Engineer: What surface of the target does this minibinder cover?

Analyst: A largely hydrophobic patch of strands and loops on a TfoX family protein from the PVC group. The structures and binding effects here all come from computation, not measurement.

Engineer: The target sequence is MAYDEALERRLRSIFSDRKDVEVKKMFVGLCFMISKHMYCGFVGDTLMVRVGPEQYAKCLAEKYAREIDFTGKALKGMVYVTVEGVAKDADLQKWVDRCTKFISSLDPRGSD

The starting binder is QSLYEEELNFYKDSEEEQRLVRILYRYFRRKGYSPEEAIIKTTVGLMFYISGEYSPEDLEKLQ

Folding the sequences together gives this model.
């Protein structure tokens, strides 16, 4: 079973200047991690983004964002984004920037 | 071979990941998801467990 190799290339390009991003291959997806925190990833062709509790309601209200209901409960602070929602590179960058904002709040050793 | 067996083989070098695949896949199949949907949800669950979003106690609830 394959995952979207084009989406992988787009995400790797966005992260190409970051040395702190670890990538783990999954059976049908990829997981991108920073300092052991899940940052974002995708399964098949669907992006998963960790935006955190402060951004969650705003992000979930967007047209192409979907709640992640994993075990009968919503995983607060994380959303799916459909293929349409990241078709443009600018839209993919927007979602990644939101993940970066949240992860930076967890690890304040980030740049100035 | 089934998608489940393919996923287990993908993680053949990790007893812990194979254990998680069995737990998660069986859980989602019991919930009525198709094999294909269960594989997808199992991959999501592995991502959350590896990232610390799931604890060992959370795994016991799924068995």
């Amino acid at each position: 079973m394959a995952y979207d190799e084009a989406l992988e290339r787009r995400l790797r390009s966005i992260f190409s200047d970051r040395k702190d991003v670890e990538v783990k291959k999954m059976f049908v997806g990829l997981c991108f991690m920073i300092s052991k925190h899940m940052y974002c990833g995708f399964v098949g062709d669907t992006l998963m983004v960790r935006v955190g509790p402060e951004q969650y309601a705003k992000c979930l209200a967007e047209k192409y964002a979907r709640e992640i209901d994993f075990t009968g409960k919503a995983l607060k602070g994380m959303v799916y984004v459909t293929v349409e929602g990241v078709a443009k590179d600018a839209d993919l960058q927007k979602w990644v920037d939101r993940c970066t904002k949240f992860i930076s709040s967890l690890d304040p050793r980030g740049s100035d | 071979q089934s998608l489940y067996e393919e996923e287990l083989n993908f993680y053949k070098d990790s007893e812990e990941e194979q254990r998680l695949v069995r737990i998660l896949y069986r859980y989602f199949r019991r919930k009525g998801y198709s094999p294909e949907e269960a594989i997808i949800k199992t991959t999501v669950g592995l991502m959350f467990y590896i990232s610390g979003e799931y604890s060992p106690e959370d795994l016991e609830k799924l068995q």

How do they meet?

Analyst: The binder's first helix lies against target Phe27, and its second reaches target Lys24, Phe70 and Thr71. Its third crosses the strands, and the following loop meets target Arg50 and Phe70.

Engineer: Each candidate mutates the parent sequence, the best binder so far. Does Glu7→Phe with Phe48→Leu strengthen binding?

Analyst: No, predicted binding roughly matches the parent's. Position 7 still touches target Phe27. Leu48, on the third helix, loses target Ile68 but keeps Met48, Phe70, Leu75 and Met78, so a ring seems optional there. Neither mutation is kept.

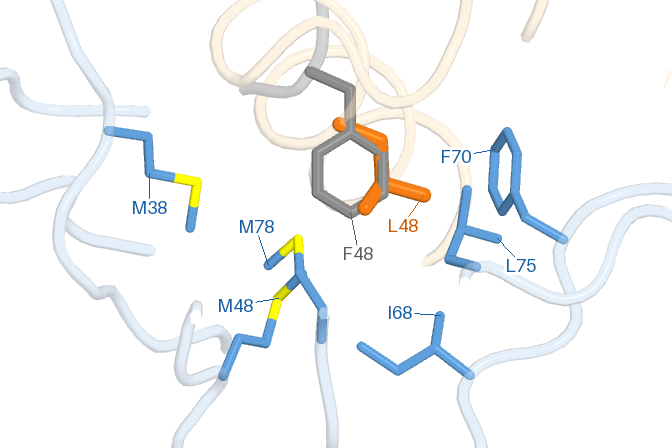
Phe48→Leu near target Met48, Phe70 and Leu75, with the old side chain gray, the new one orange and target residues blue. Each close-up shows one of several predicted models, with close polar atoms joined by dashes; some don't hold up in repeat predictions, and the text doesn't count them.

Engineer: Is binding impaired by Glu7→Gln, Ile40→Asp and Leu46→Met?

Analyst: No, it's predicted to be preserved, and the parent stays. Gln7 and Asp40 maintain contact with target Phe27 and Val43, respectively, while Met46 only grazes target Met26. Tolerance of a charge suggests position 40 isn't deeply buried.

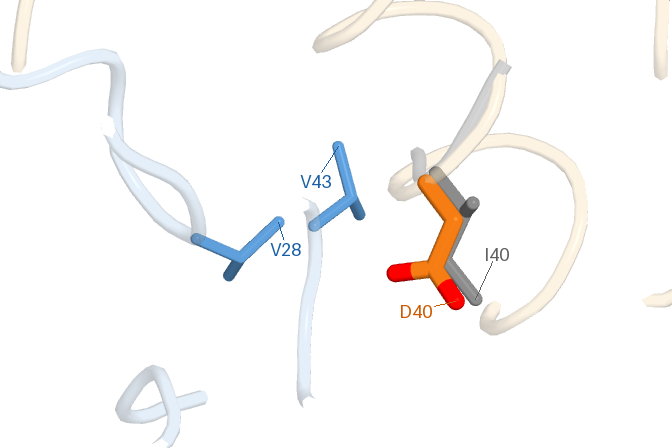
Ile40→Asp beside target Val28 and Val43.

Engineer: What's the effect of Phe28→Ile with Tyr54→Met?

Analyst: Neutral, as modelled, so neither is adopted. Both still touch target Phe70. The loop's Tyr54 also hydrogen-bonded to target Thr71, a bond that appears expendable.

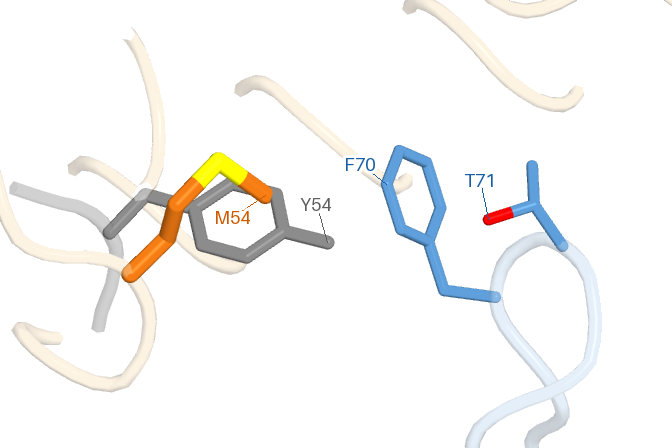
Tyr54→Met beside target Phe70 and Thr71.

Engineer: After Tyr11→Met, Glu17→Ile, Val44→Trp and Met47→Leu, how well does it bind?

Analyst: Probably about as well as before, by prediction. The binder loses Tyr11's hydrogen bond to the target Phe27 backbone and Glu17's salt bridge to target Lys24. Leu47 retains only target Cys31 and Met38, but bulky Trp44 extends to target Phe42, Thr46 and Tyr80, perhaps compensating. The parent stands.

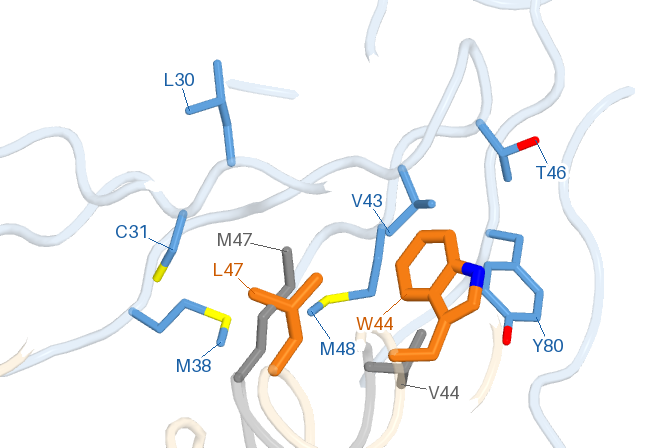
Met47→Leu and Val44→Trp among target Cys31, Met38, Val43 and Tyr80.

Engineer: Do Glu17→Ala and Ser51→Thr bring stronger binding?

Analyst: No, computed binding is about level, and both are dropped. Thr51's extra methyl group adds target Met33 to the Met38 contact. The salt bridge to target Lys24 disappears again without evident cost.

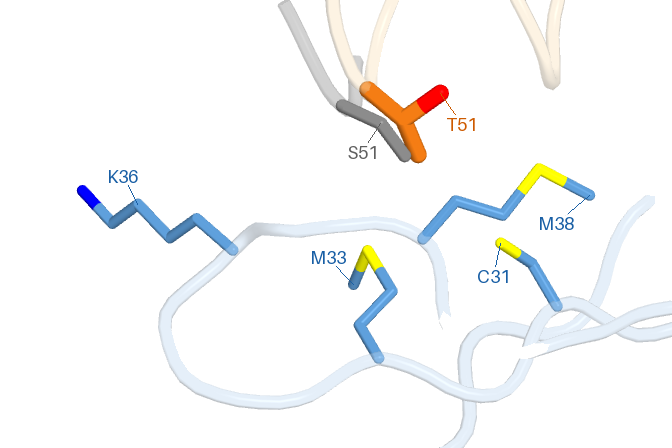
Ser51→Thr near target Met33 and Met38.

Engineer: Do Phe10→Leu and Phe28→Leu impair binding?

Analyst: Yes, it's predicted to suffer, so they're discarded. Phe10, on the first helix, spanned target Lys25, Met26 and Phe27; leucine misses Lys25. Leu28 still meets target Phe70, which makes the lost ring at 10 the likelier cause.

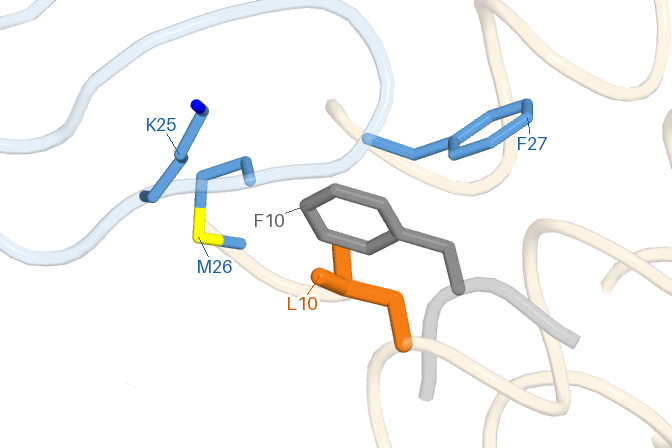
Phe10→Leu against target Lys25, Met26 and Phe27.

Engineer: What's the effect of Glu6→Gln, Phe10→Leu, Leu24→Phe and Tyr54→Trp?

Analyst: Negative, the prediction says, and the parent stays. Leu10 again misses target Lys25, though Gln6 holds target Phe27 and Phe24 holds target Phe70. Trp54 gives up target Thr71, and binder Glu53 loses its salt bridge to target Arg50, so blame may be shared.

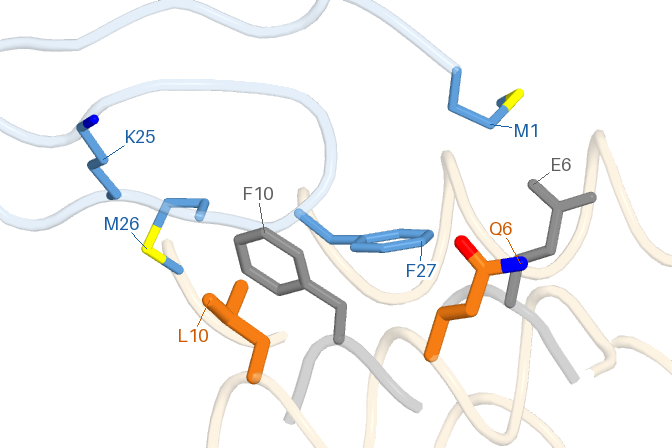
Phe10→Leu and Glu6→Gln near target Lys25, Met26 and Phe27.

Engineer: How well does it bind after Glu7→Asp, Ile40→Val and Phe48→Ile?

Analyst: Far less well is the expectation, so none carries forward. The shorter Asp7 slips off target Phe27, as do binder Glu6 and Phe10. Val40 trades target Val43 for Val28. Ile48 loses target Ile68 and Met78; branching near the backbone may fit here less well than leucine's shape.

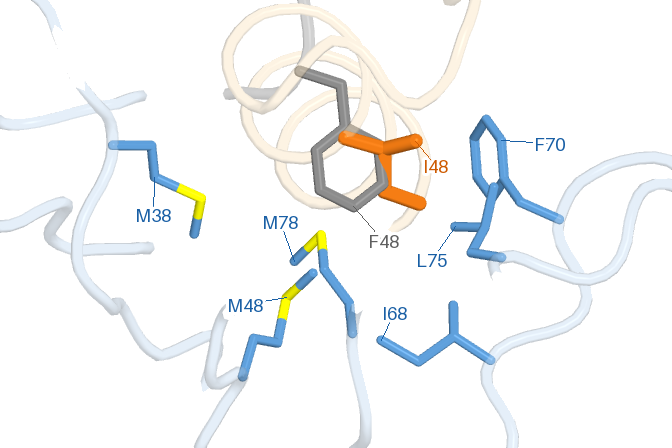
Phe48→Ile among target Ile68, Phe70, Leu75 and Met78.

Engineer: Is binding stronger with Phe10→Leu, Glu36→Ile, Phe48→Gln and Tyr54→Arg?

Analyst: No, predicted binding weakens sharply, and the parent remains. Gln48 keeps only target Phe70 and Leu75, and its polar amide probably suits that greasy site poorly. Leu10 misses target Lys25, Arg54 exchanges target Thr71 for Leu75, and position 36 hardly participated anyway.

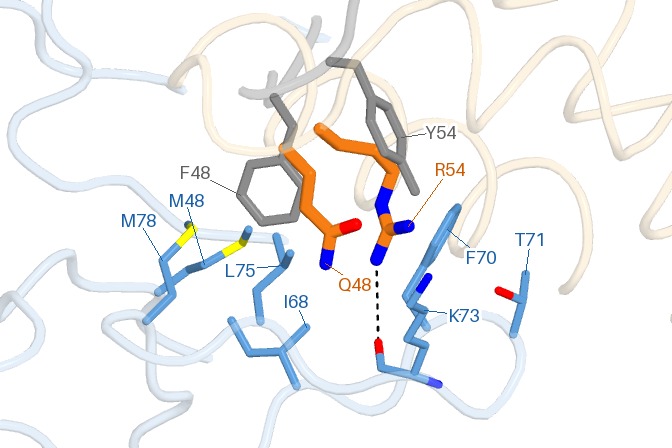
Phe48→Gln and Tyr54→Arg near target Phe70, Thr71 and Leu75.

Engineer: Is binding harmed by Glu7→Thr, Ser51→Glu, Glu53→Leu and Tyr54→Leu?

Analyst: Yes, it's modelled as weaker, so they're set aside. Glu51 takes over the salt bridge to target Arg50 and hydrogen-bonds to the target Met38 backbone. Leu53 turns to target Leu75, Leu54 keeps only target Phe70, and Thr7 stays on target Phe27. These contacts don't clearly explain the decline.

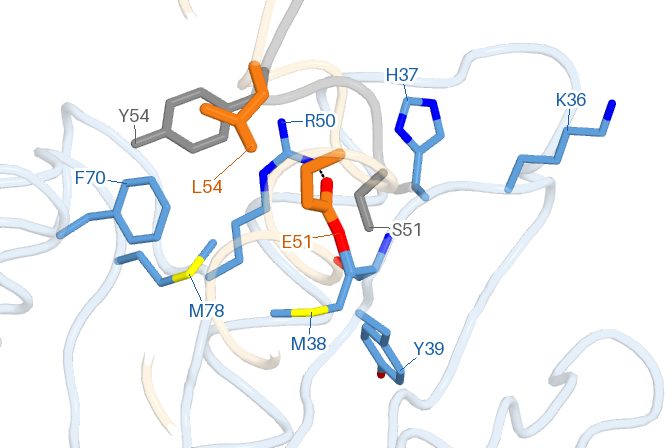
Ser51→Glu and Tyr54→Leu near target Met38, Arg50 and Phe70.

Engineer: What do Phe10→Val and Glu53→Gln do to binding?

Analyst: Weaken it, by prediction, so neither stays. Little Val10 reaches only target Phe27. Uncharged Gln53 cannot form the salt bridge with target Arg50 and touches target Met78 instead. Either loss could be responsible.

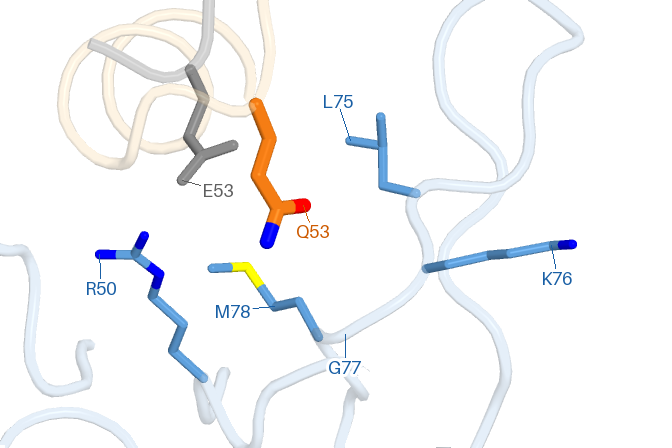
Glu53→Gln near target Arg50 and Met78.

Engineer: After Phe48→Leu, Ile50→Val and Tyr54→Ile, how well does it bind?

Analyst: Probably better than before, as computed, and this becomes the parent. Leu48 retains target Phe70, Leu75 and Met78, Val50 keeps target Lys24 but releases Met26, and Ile54 touches only target Phe70. Each has a narrower reach than before, so the contacts don't account for the gain.

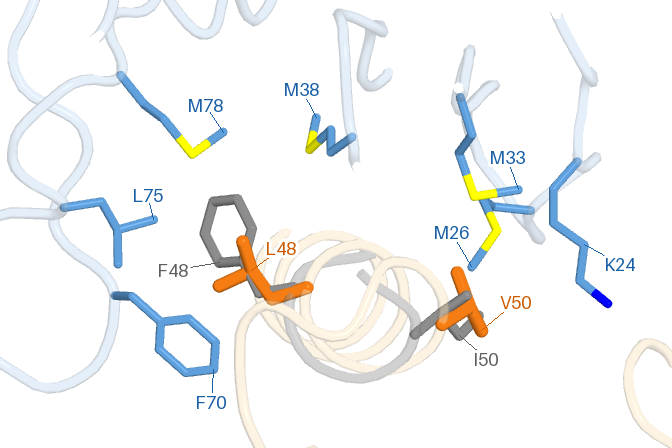
Phe48→Leu and Ile50→Val near target Lys24, Met26, Phe70 and Leu75.

Engineer: Do Glu6→Lys and Ser51→Asp strengthen binding over that parent?

Analyst: Yes, stronger binding is predicted, and both carry forward. Asp51 adds hydrogen bonds with target His37 and the Met38 backbone, and takes over the target Arg50 salt bridge from binder Glu53. That network may help, although Glu51 made similar bonds in a weaker candidate. Lys6, still against target Phe27, could also contribute.

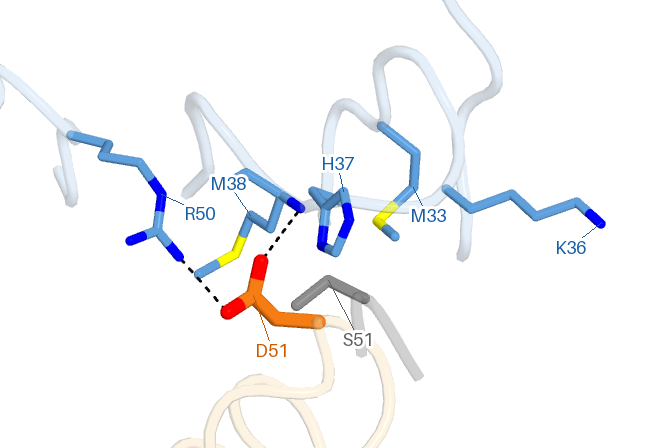
Ser51→Asp beside target His37, Met38 and Arg50.

Engineer: Is binding impaired by Val44→Ala, Asp51→Ser, Glu53→Asp and Leu59→Ile?

Analyst: Not at all; it's predicted to be enhanced, giving a new parent. The restored Ser51 keeps its backbone hydrogen bond to target His37, while Asp53 now pairs with target Arg50, so the acid apparently needn't sit at 51. Ala44 still touches target Val43, and Ile59, on the fourth helix, only brushes target Phe70. No single mutation can be credited.

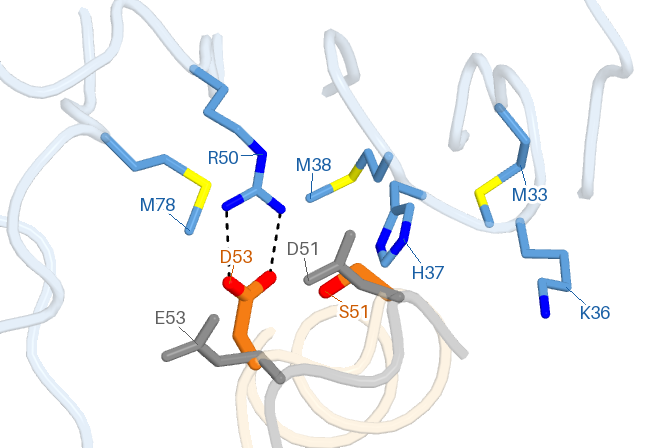
Asp51→Ser and Glu53→Asp near target His37, Met38 and Arg50.

Engineer: What's the effect of Lys6→His, Glu7→Trp and Ile39→Leu?

Analyst: Strongly negative in the prediction, so the parent holds. All three still touch target Phe27, and Leu39 adds target Val28. Crowding around Phe27 is conceivable, but the contacts leave the drop unexplained.

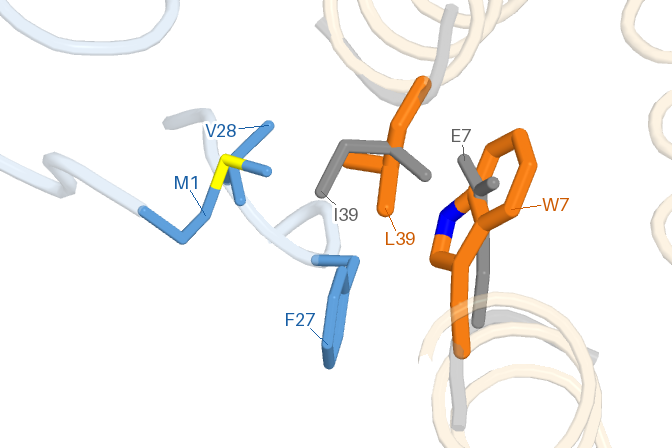
Ile39→Leu and Glu7→Trp around target Phe27 and Val28.

Engineer: How does it bind after Leu24→Met, Tyr27→Arg, Ala44→Phe and Leu46→Phe?

Analyst: Much less well, according to the prediction, and none is retained. Arg27 abandons target Thr71, and binder Tyr11 loses target Met26 and Phe27. Met24 and Phe46 keep their partners, target Phe70 and Met26. Phe44 reaches the same target residues as the tolerated Trp44, so its bulk alone is an unconvincing explanation.

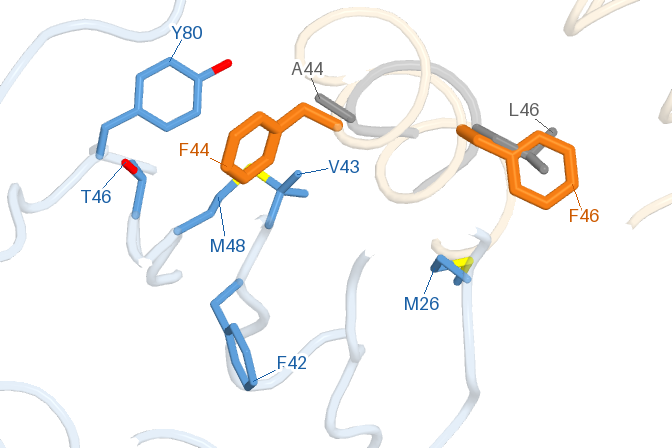
Ala44→Phe and Leu46→Phe near target Met26, Val43 and Tyr80.

Engineer: Does Glu17→Ala with Ile40→Leu improve binding?

Analyst: No, modelled binding about equals the parent's, which stays. Leu40 settles against target Val43, which isoleucine only skimmed. Removing the salt bridge to target Lys24 again seems harmless, perhaps because water competes for exposed charges.

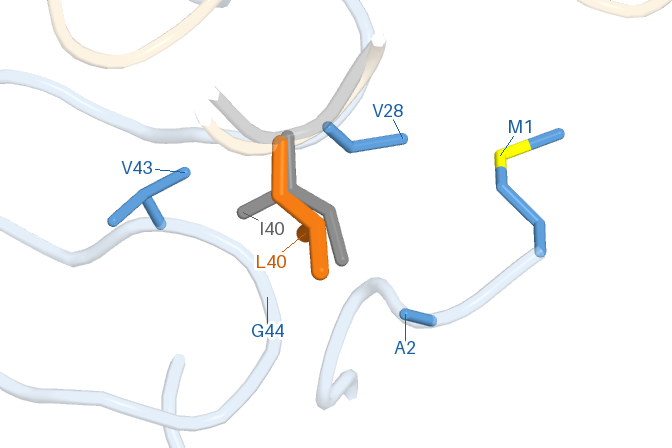
Ile40→Leu near target Val28 and Val43.

Engineer: Do Lys6→Ala, Tyr27→Trp, Ala44→Asp and Met47→Lys impair binding?

Analyst: Yes, severely, in the prediction. Lys47 loses target Met26, Phe42 and Met48 and brings a charge into hydrophobic surroundings. Asp44 adds another, which its hydrogen bond to target Tyr80 may not repay. Ala6 keeps target Phe27, while Trp27 scarcely reaches target Thr71. Burying those charges is a plausible cause, and the parent stands.

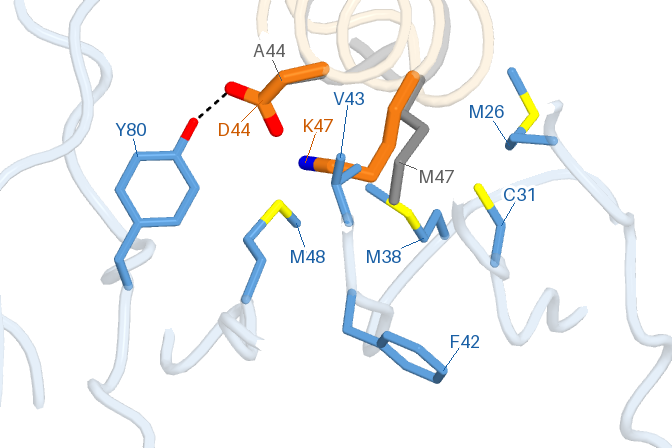
Met47→Lys and Ala44→Asp among target Cys31, Met38, Val43 and Tyr80.

Engineer: Which design is best overall?

Analyst: The one with Glu6→Lys, Val44→Ala, Phe48→Leu, Ile50→Val, Glu53→Asp, Tyr54→Ile and Leu59→Ile. It is predicted to bind far better than the start, with a confidently modelled interface.

Its sequence is QSLYEKELNFYKDSEEEQRLVRILYRYFRRKGYSPEEAIIKTTAGLMLYVSGDISPEDIEKLQ

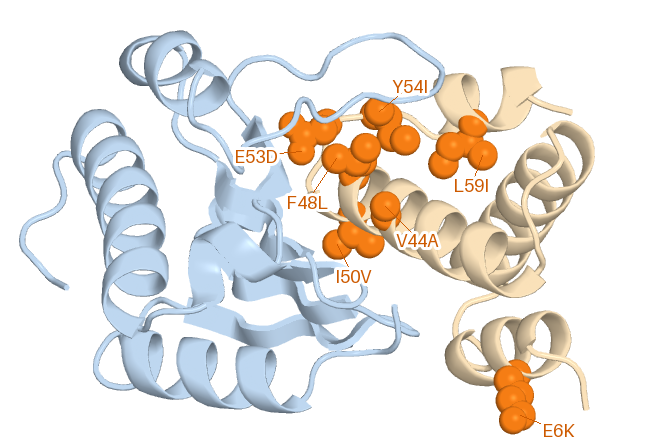
The final complex, with the target pale blue, the binder pale orange and side chains differing from the start as orange spheres.

Engineer: So what does this target want from a binder?

Analyst: The predictions favor a hydrophobic center, though the mutations came in groups, so individual preferences are inferred. On the binder, that means Met47 over target Met26, Cys31 and Met38, leucine or phenylalanine at 48 against target Phe70 and Leu75, and Phe10 along target Lys25 through Phe27. They also favor an acid near target Arg50, with Asp53 beside Ser51 in the best design, and accommodate compact Ala44, Val50 and Ile54. Binder positions 17 and 40 look permissive. They disfavor shrinking Phe10, replacing Tyr27, putting isoleucine or glutamine at 48, and placing charges at 44 and 47.